# Computational notebook: a minibinder for a DUF4286 domain-containing protein

The target is a DUF4286 domain-containing protein from Bacteroidota.

Target sequence: MNKPGTNEANSSRDEEVAIIYNLTVKVDPFIADRWLQWLLEEHAPEIVKTGCFTDFKVVRLLEVDDSEGPTFAIQYHAASKADYNRYNEIYAADMRKKSFDKWGDRFLAFRSVMQVVK

Starting minibinder, the first reference: QKMGELTVKIDGKEFNLEVPGVPITEEVVKKVEELVKIELKMNGVPVNDENIIKIMEAFFKVAEEVRREENQ

The two are predicted to dock like this:
Amino acid sequence: MNKPGTNEANSSRDEEVAIIYNLTVKVDPFIADRWLQWLLEEHAPEIVKTGCFTDFKVVRLLEVDDSEGPTFAIQYHAASKADYNRYNEIYAADMRKKSFDKWGDRFLAFRSVMQVVK
Amino acid sequence: QKMGELTVKIDGKEFNLEVPGVPITEEVVKKVEELVKIELKMNGVPVNDENIIKIMEAFFKVAEEVRREENQ
Repeated sequence: MNKPGTNEANSSRDEEVAIIYNLTVKVDPFIADRWLQWLLEEHAPEIVKTGCFTDFKVVRLLEVDDSEGPTFAIQYHAASKADYNRYNEIYAADMRKKSFDKWGDRFLAFRSVMQVVK
Repeated sequence: QKMGELTVKIDGKEFNLEVPGVPITEEVVKKVEELVKIELKMNGVPVNDENIIKIMEAFFKVAEEVRREENQ
């Protein structure tokens, strides 16, 4: 019943600032369906299973140039900056390597780290 | 296969791109350029030749560095 860390004054307020780890990805049109299936069924769930994120959402960008393939945003929700920092320090490199090993240069990504405002 | 990372700052905004250790083909360049324009626009940074070239030149530099390291 009792929860540890409820000693009134604590410094976990920074950990309570929610973070979105966003990847904006341009995907080769010939592999986009298979890439999306892999992302949804294997890769994103594996990233969430690290315990650093609580959920993910995938959206396709509209009203952008898609002549070189569709563009998706994959957004992982972290409950705190500390959770994101742990992911980035411990897991991120391995996860990026898995993606590259499977797809090579047939997708390209920008990453951004965003604070949830609302 | 080896991955590099690219960080470029423009107008106080960071642009982070993952750079593959494969030969830079015309197809890759077109994909990178298209994504760079999208990212500049999404971050409210002017989509102009100077900004595009700055990110693209950094991409080529990192890509060459990653390839050189793989040949060891």

All structures and binding changes described here were computed by a structure prediction model, and nothing was measured in the lab.

## Design 1: E34Q

Design 1 made one mutation in the binder's helix 1, E34Q. It ranked higher than the starting design and became the new reference. The original E34 formed a salt bridge with target K26, but it also sat close to two target acids, D65 and E68. Its side chain hydrogen-bonded to target S67 and to the backbone of E68. Q34 stayed in the same place, kept those hydrogen bonds and added others to K26 and D65. A likely reason for the predicted gain is that the neutral amide avoided the repulsion from D65 and E68 while still offering polar contacts, which more than made up for the lost salt bridge.

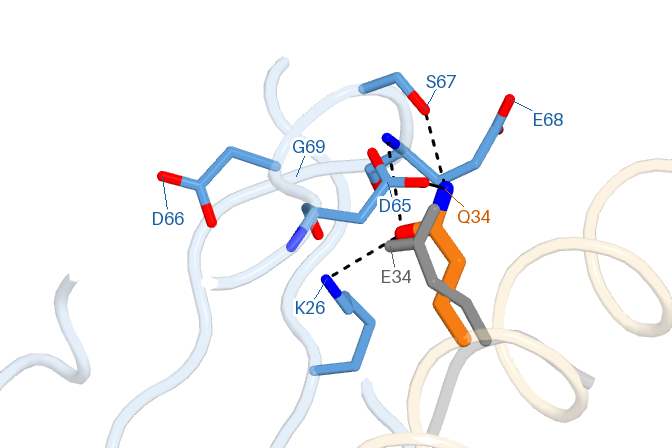
E34Q in close-up, with the old side chain in gray, the new one in orange and target residues including K26, D65, S67 and E68 in blue. Only one of the repeated predictions is pictured each time, with dashes for its possible hydrogen bonds; the description keeps to bonds found in a majority of the models.

## Design 2: E18M, K30Q, L35I

Design 2 combined E18M in strand 2 with K30Q and L35I in helix 1. It ranked lower, so the reference stayed as it was. In the reference, E18 formed salt bridges with target R96 and R111. M18 still lay against R96 and kept the backbone hydrogen bond with A109, but it had no charge to offer the two arginines. Q30 stayed against target E68, as K30 had, without the positive charge. I35 kept target T24 and F110 and gained V25, but lost K26, L108 and A109. The loss of charge pairing at position 18 may have contributed, though the three mutations cannot be separated.

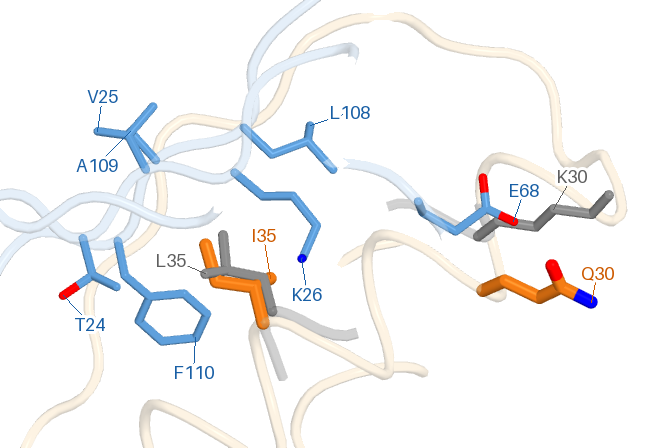
L35I and K30Q in close-up, with target residues including T24, K26, E68, L108 and F110.

## Design 3: I38T

Design 3 tested a single mutation in helix 1, I38T. The predicted effect was negative, and the reference was kept. I38 had rested against target V64 and T71. The shorter, more polar T38 made only faint contact with T24, L61 and V64, and the neighboring L35 lost its contact with K26. The simplest inference is that this spot lost greasy surface that the smaller side chain could not replace.

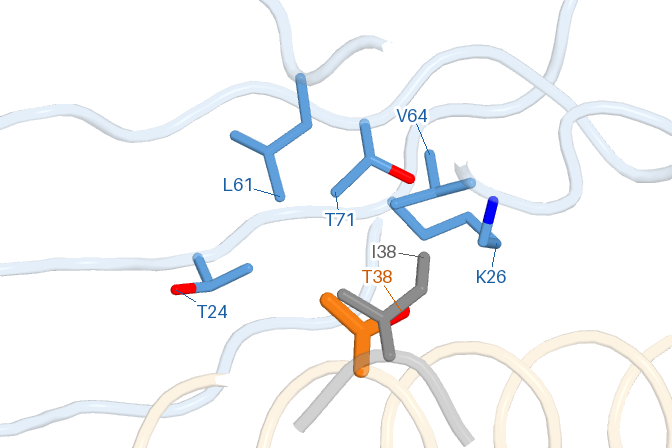
I38T in close-up, with target residues T24, K26, L61, V64 and T71.

## Design 4: Q1Y

Design 4 changed the first residue of the binder, in a loop, with Q1Y. It ranked level with the reference, which was not replaced. Both Q1 and Y1 lay against target F100. An aromatic side chain beside another aromatic might have been expected to help, but no predicted benefit appeared. The contacts do not show why, beyond the fact that the same partner was kept.

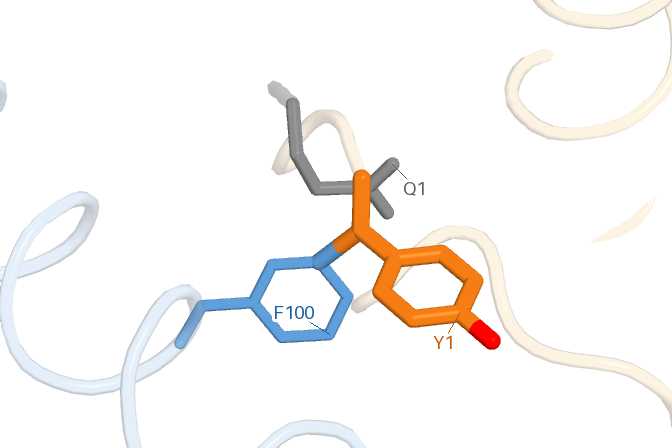
Q1Y in close-up beside target F100, with the old binder laid onto the new pose.

## Design 5: F15V, Q34Y, I38Y

Design 5 joined F15V in strand 2 to two tyrosines in helix 1, Q34Y and I38Y. It underperformed the reference by a wide margin in silico and was not carried forward. The model gave no trustworthy placement for the altered binder, so the new contacts cannot be read. In the reference, F15 covered target F110, Q34 sat in a polar network with K26, D65, S67 and E68, and I38 touched V64 and T71. Two bulky aromatics may have been too large for the space along the helix, but the smaller V15 was changed at the same time, and none of the three can be singled out.

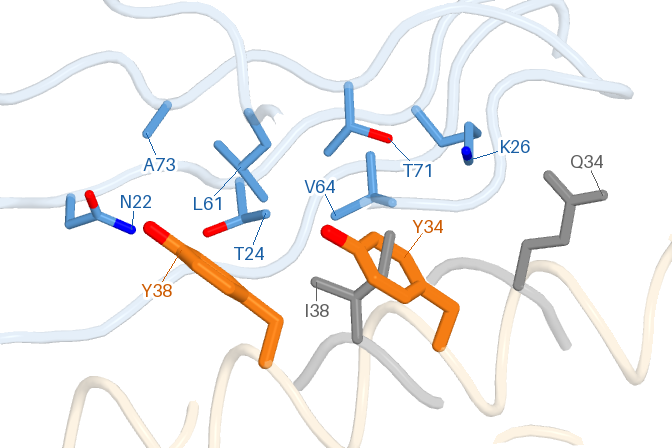
Q34Y and I38Y in close-up, with target residues including T24, K26, L61, V64 and T71.

## Design 6: E18T, K31E, E39D

Design 6 carried E18T in strand 2 with K31E and E39D in helix 1. It ranked far lower, and the reference stood. T18 kept its backbone hydrogen bond with target A109 and gained a hydrogen bond to R111, but the salt bridges to R96 and R111 were gone. K31 had paired with target D28, whereas E31 lost that pairing and sat near E68, another negative charge. D39 kept the hydrogen bond to T24 and the contact with F110, but no longer lay against T24. The unfavorable charges around position 31 are a plausible cause, although this design alone does not isolate them.

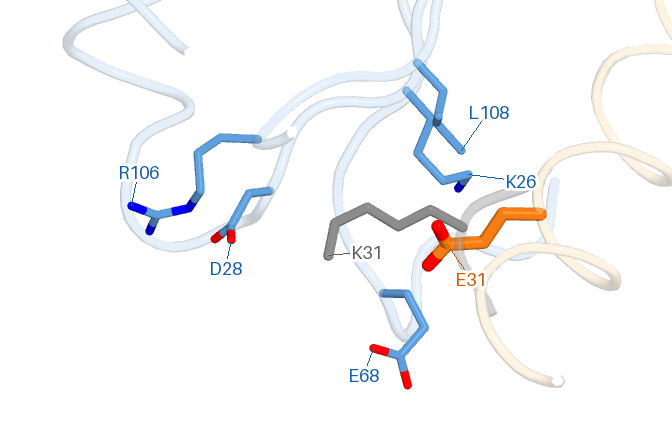
K31E in close-up, with target residues K26, D28, E68, R106 and L108.

## Design 7: V22A, Q34W

Design 7 paired V22A, in a loop, with Q34W in helix 1. Its predicted effect was strongly negative, so the reference did not change. V22 had lain against target F100 and D105, and Q34 had hydrogen-bonded to K26, D65, S67 and E68. The predicted pose was too uncertain to show what replaced these contacts. Tryptophan is much larger than glutamine and cannot reproduce all of its polar contacts, which may have mattered, but the trimmed V22 could also have contributed.

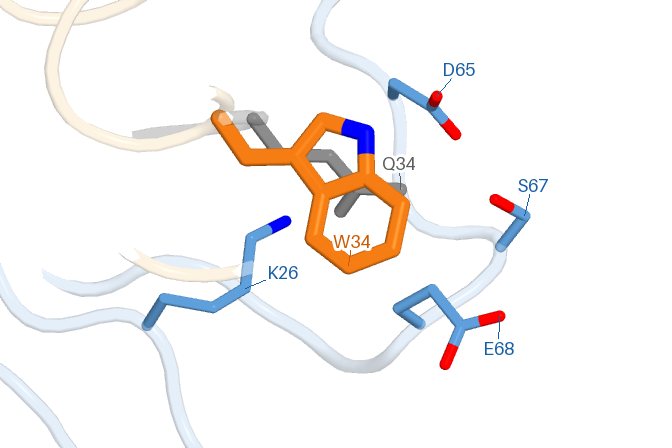
Q34W in close-up, with target residues K26, D65, S67 and E68.

## Design 8: K31E

Design 8 tested K31E by itself. It ranked far lower than the reference, which was retained. With no companion mutation, the large predicted loss belongs to this change. K31 had formed a salt bridge with target D28 and rested against K26. No reliable pose was produced for E31, so the explanation rests on the reference: reversing the charge beside D28 probably turned attraction into repulsion.

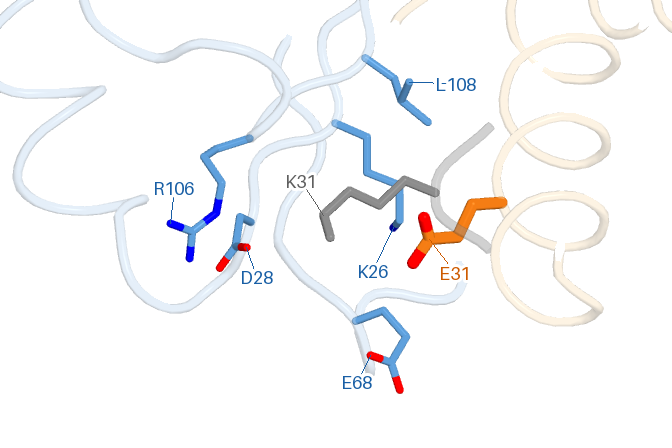
K31E in close-up, with target residues K26, D28, E68, R106 and L108.

## Design 9: K31E, I38K

Design 9 kept K31E and added I38K, one helix turn or two further along helix 1. It underperformed the reference heavily in silico, and the reference was kept. Again the placement was not dependable. K31E was already enough to cause a large predicted loss, so the share due to I38K is unknown. Putting a charge where I38 had touched target V64 and T71 would be expected to suit that greasy contact poorly.

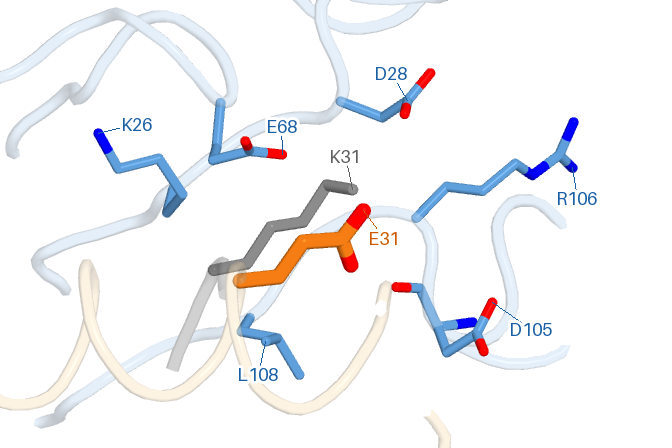
K31E in close-up, laid onto the earlier design's pose, with target residues including K26, D28, E68 and D105.

## Design 10: L17A, L35M

Design 10 combined L17A in strand 2 with L35M in helix 1. It ranked far higher and became the new reference. A17 still touched target F110, as L17 had. M35 kept T24, K26 and F110 and gained V25, while giving up L108 and A109. Nearby, the binder's L6 gained contact with F110 and P20 gained contact with D105, though V36 lost F110. One reading is that a smaller residue 17 and a flexible residue 35 let the binder settle better around F110. The two mutations were never tested apart, so the credit is shared.

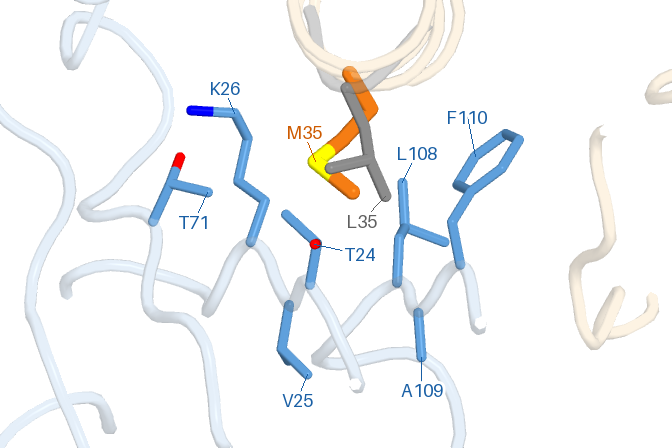
L35M in close-up, with target residues including T24, V25, K26, L108 and F110.

## Design 11: E18D, E27K, K30R

Design 11 made E18D in strand 2 together with E27K and K30R in helix 1. It outperformed the reference in silico and replaced it. D18 kept the salt bridges with target R96 and R111 and the backbone hydrogen bond with A109. E27 had sat near target E68, with like charges facing each other; K27 removed that clash, though it touched E68 only lightly. R30 stayed against E68 and gained a salt bridge with it. Better charge matching around E68 is the likeliest explanation, with the contributions of the three mutations unresolved.

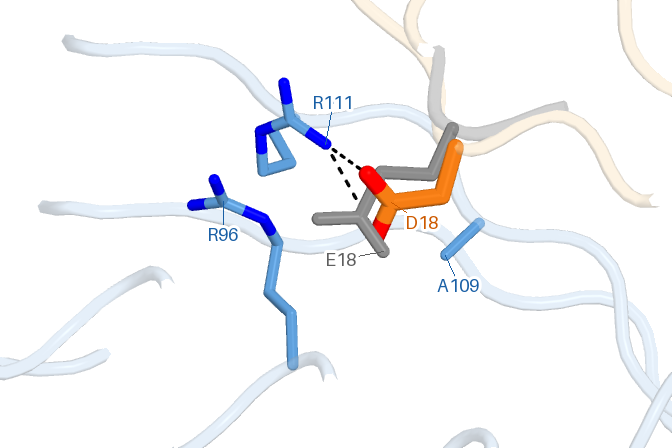
E18D in close-up, with target residues R96, A109 and R111.

## Design 12: N43L

Design 12 changed helix 1 at N43L. It ranked about the same, and the reference was unchanged. Neither N43 nor L43 held a steady contact with the target. Elsewhere, K27 formed a salt bridge with target E68 and the binder's M42 reached M114, yet no predicted gain followed. A position away from the interface would be expected to matter little.

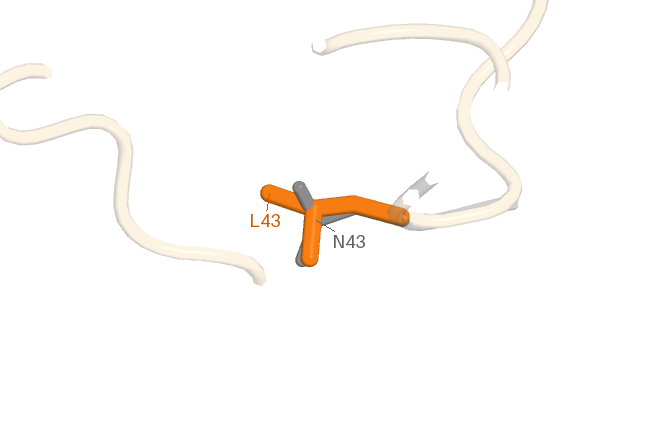
N43L in close-up, with no target residue near enough to be drawn.

## Design 13: E5Y, L6F, R30E

Design 13 brought together E5Y and L6F, neighbors in strand 1, and R30E in helix 1. It ranked far lower, leaving the reference in place. E5 had formed a salt bridge with target R96; Y5 lost it and only brushed R111. L6 had lain firmly against F110, while F6 made slight contact. R30 had been paired with E68, and E30 held no steady contact at all. The loss of two opposite-charge pairings fits the predicted drop, but the effect of each mutation remains open.

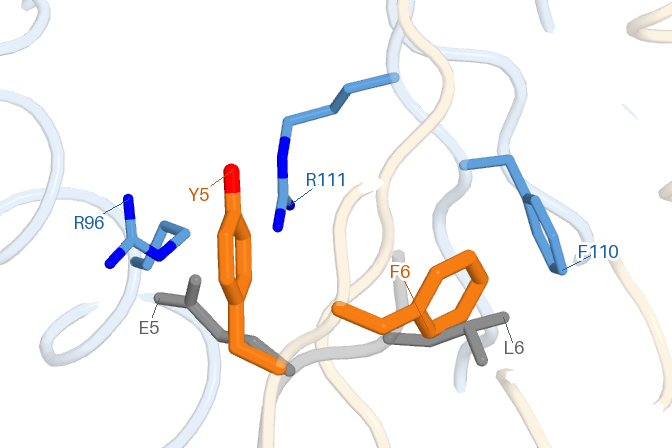
E5Y and L6F in close-up, with target residues R96, F110 and R111.

## Design 14: K2L

Design 14 altered the loop at the start of the binder with K2L. Its predicted binding was essentially unchanged, and the reference was kept. K2 and L2 both made only marginal contact with target F100. So weak a contact gives either side chain little to contribute.

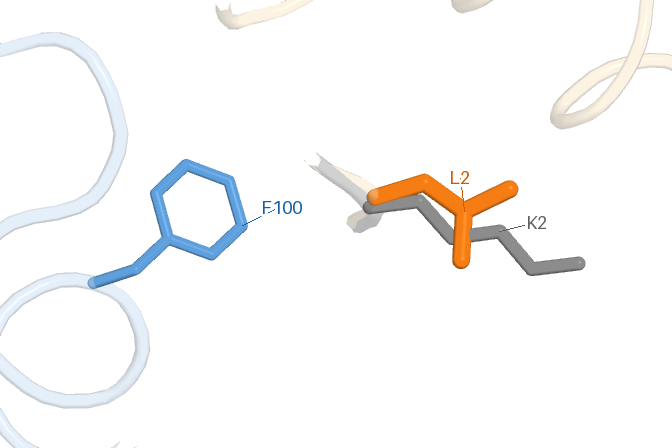
K2L in close-up beside target F100.

## Design 15: N16H, A17K, V22I

Design 15 combined N16H and A17K in strand 2 with V22I in a loop. The predicted effect was strongly negative, and the reference remained. N16 had joined its backbone to that of target R111 by a hydrogen bond; H16 lost this and made only light contact. K17 still lay against F110. I22 touched F100, D105 and L108 weakly, where V22 had rested firmly against D105. Binder residues beyond the mutations shifted too: E5 lost its salt bridge with R96, and L6 lost F110. The larger, charged K17 may have disturbed the strand, but the combination hides its individual effect.

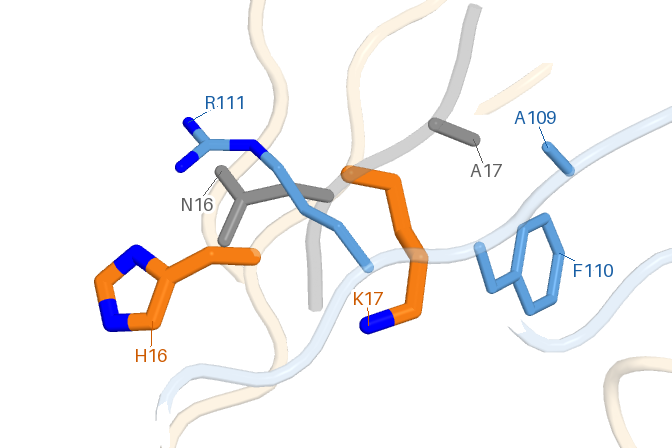
A17K and N16H in close-up, with target residues A109, F110 and R111.

## Design 16: E5Y, A17Y, I38Q

Design 16 placed E5Y in strand 1, A17Y in strand 2 and I38Q in helix 1. It ranked far lower, and the reference was retained. Y5 exchanged the salt bridge with target R96 for a hydrogen bond and also lay against R111. Y17 kept F110, and Q38 kept V64 and T71 while adding a hydrogen bond to T71. The mutated positions therefore looked well occupied. The losses lay partly elsewhere: L6 and M35 let go of F110, and D18 lost its salt bridge with R96. Crowding from the bulky Y17 is one possible cause, but the contacts do not settle it.

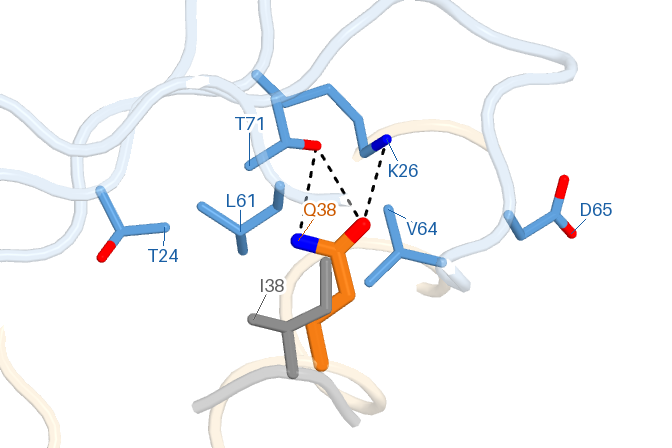
I38Q in close-up, with target residues including T24, K26, L61, V64 and T71.

## The best design overall

The best-ranked sequence was design 11, predicted to bind far better than the starting design. It carries L17A, E18D, E27K, K30R, E34Q and L35M.

Best design: QKMGELTVKIDGKEFNADVPGVPITEKVVRKVEQMVKIELKMNGVPVNDENIIKIMEAFFKVAEEVRREENQ

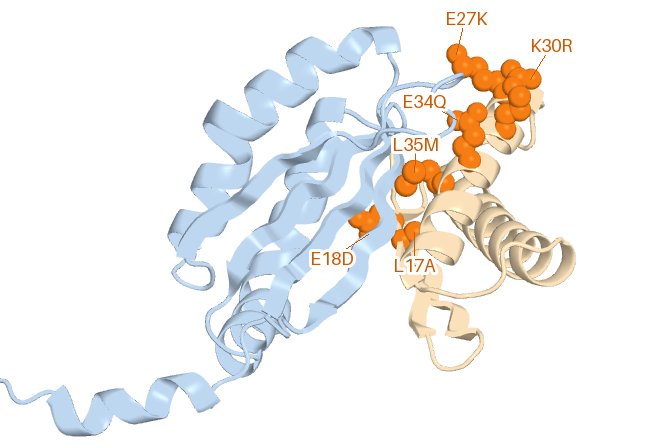
The whole complex, with the target in pale blue, the binder in pale orange and the side chains that differ from the start as orange spheres.

## What this target wants from a binder

The predictions favor matching charge to each part of the surface. Near target R96 and R111, they favor acids at binder positions 5 and 18. Every design that removed either acid ranked lower, though always alongside other mutations. Near D28 and E68, they favor positive side chains at 30 and 31. The evidence is firmest at 31, where K31E alone caused a large predicted loss; at 30, arginine appeared in a better design, but only in company.

At position 34, between K26 and the acids D65 and E68, a neutral, hydrogen-bonding glutamine was favored over glutamate in a direct test. Tyrosine and tryptophan there appeared only in combinations that ranked far lower, so large aromatics look risky rather than excluded.

Target F110 calls for greasy contact from several sides, supplied in the best design by L6, A17, M35 and I55. A small residue at 17 seems preferable, since lysine and tyrosine there both came in much weaker designs, again with other changes. Position 38, facing V64 and T71, favors isoleucine: threonine alone ranked lower, and the tyrosine, lysine and glutamine variants also fell, though never in isolation. N16 is best left alone for its backbone hydrogen bond with R111, as its one replacement came in a poor combination.

Positions 1, 2 and 43 tolerated the single changes tried, with little predicted effect either way. Effort is better spent on the charged and greasy contacts above, avoiding negative charge near D28 and E68 and untested bulk around F110.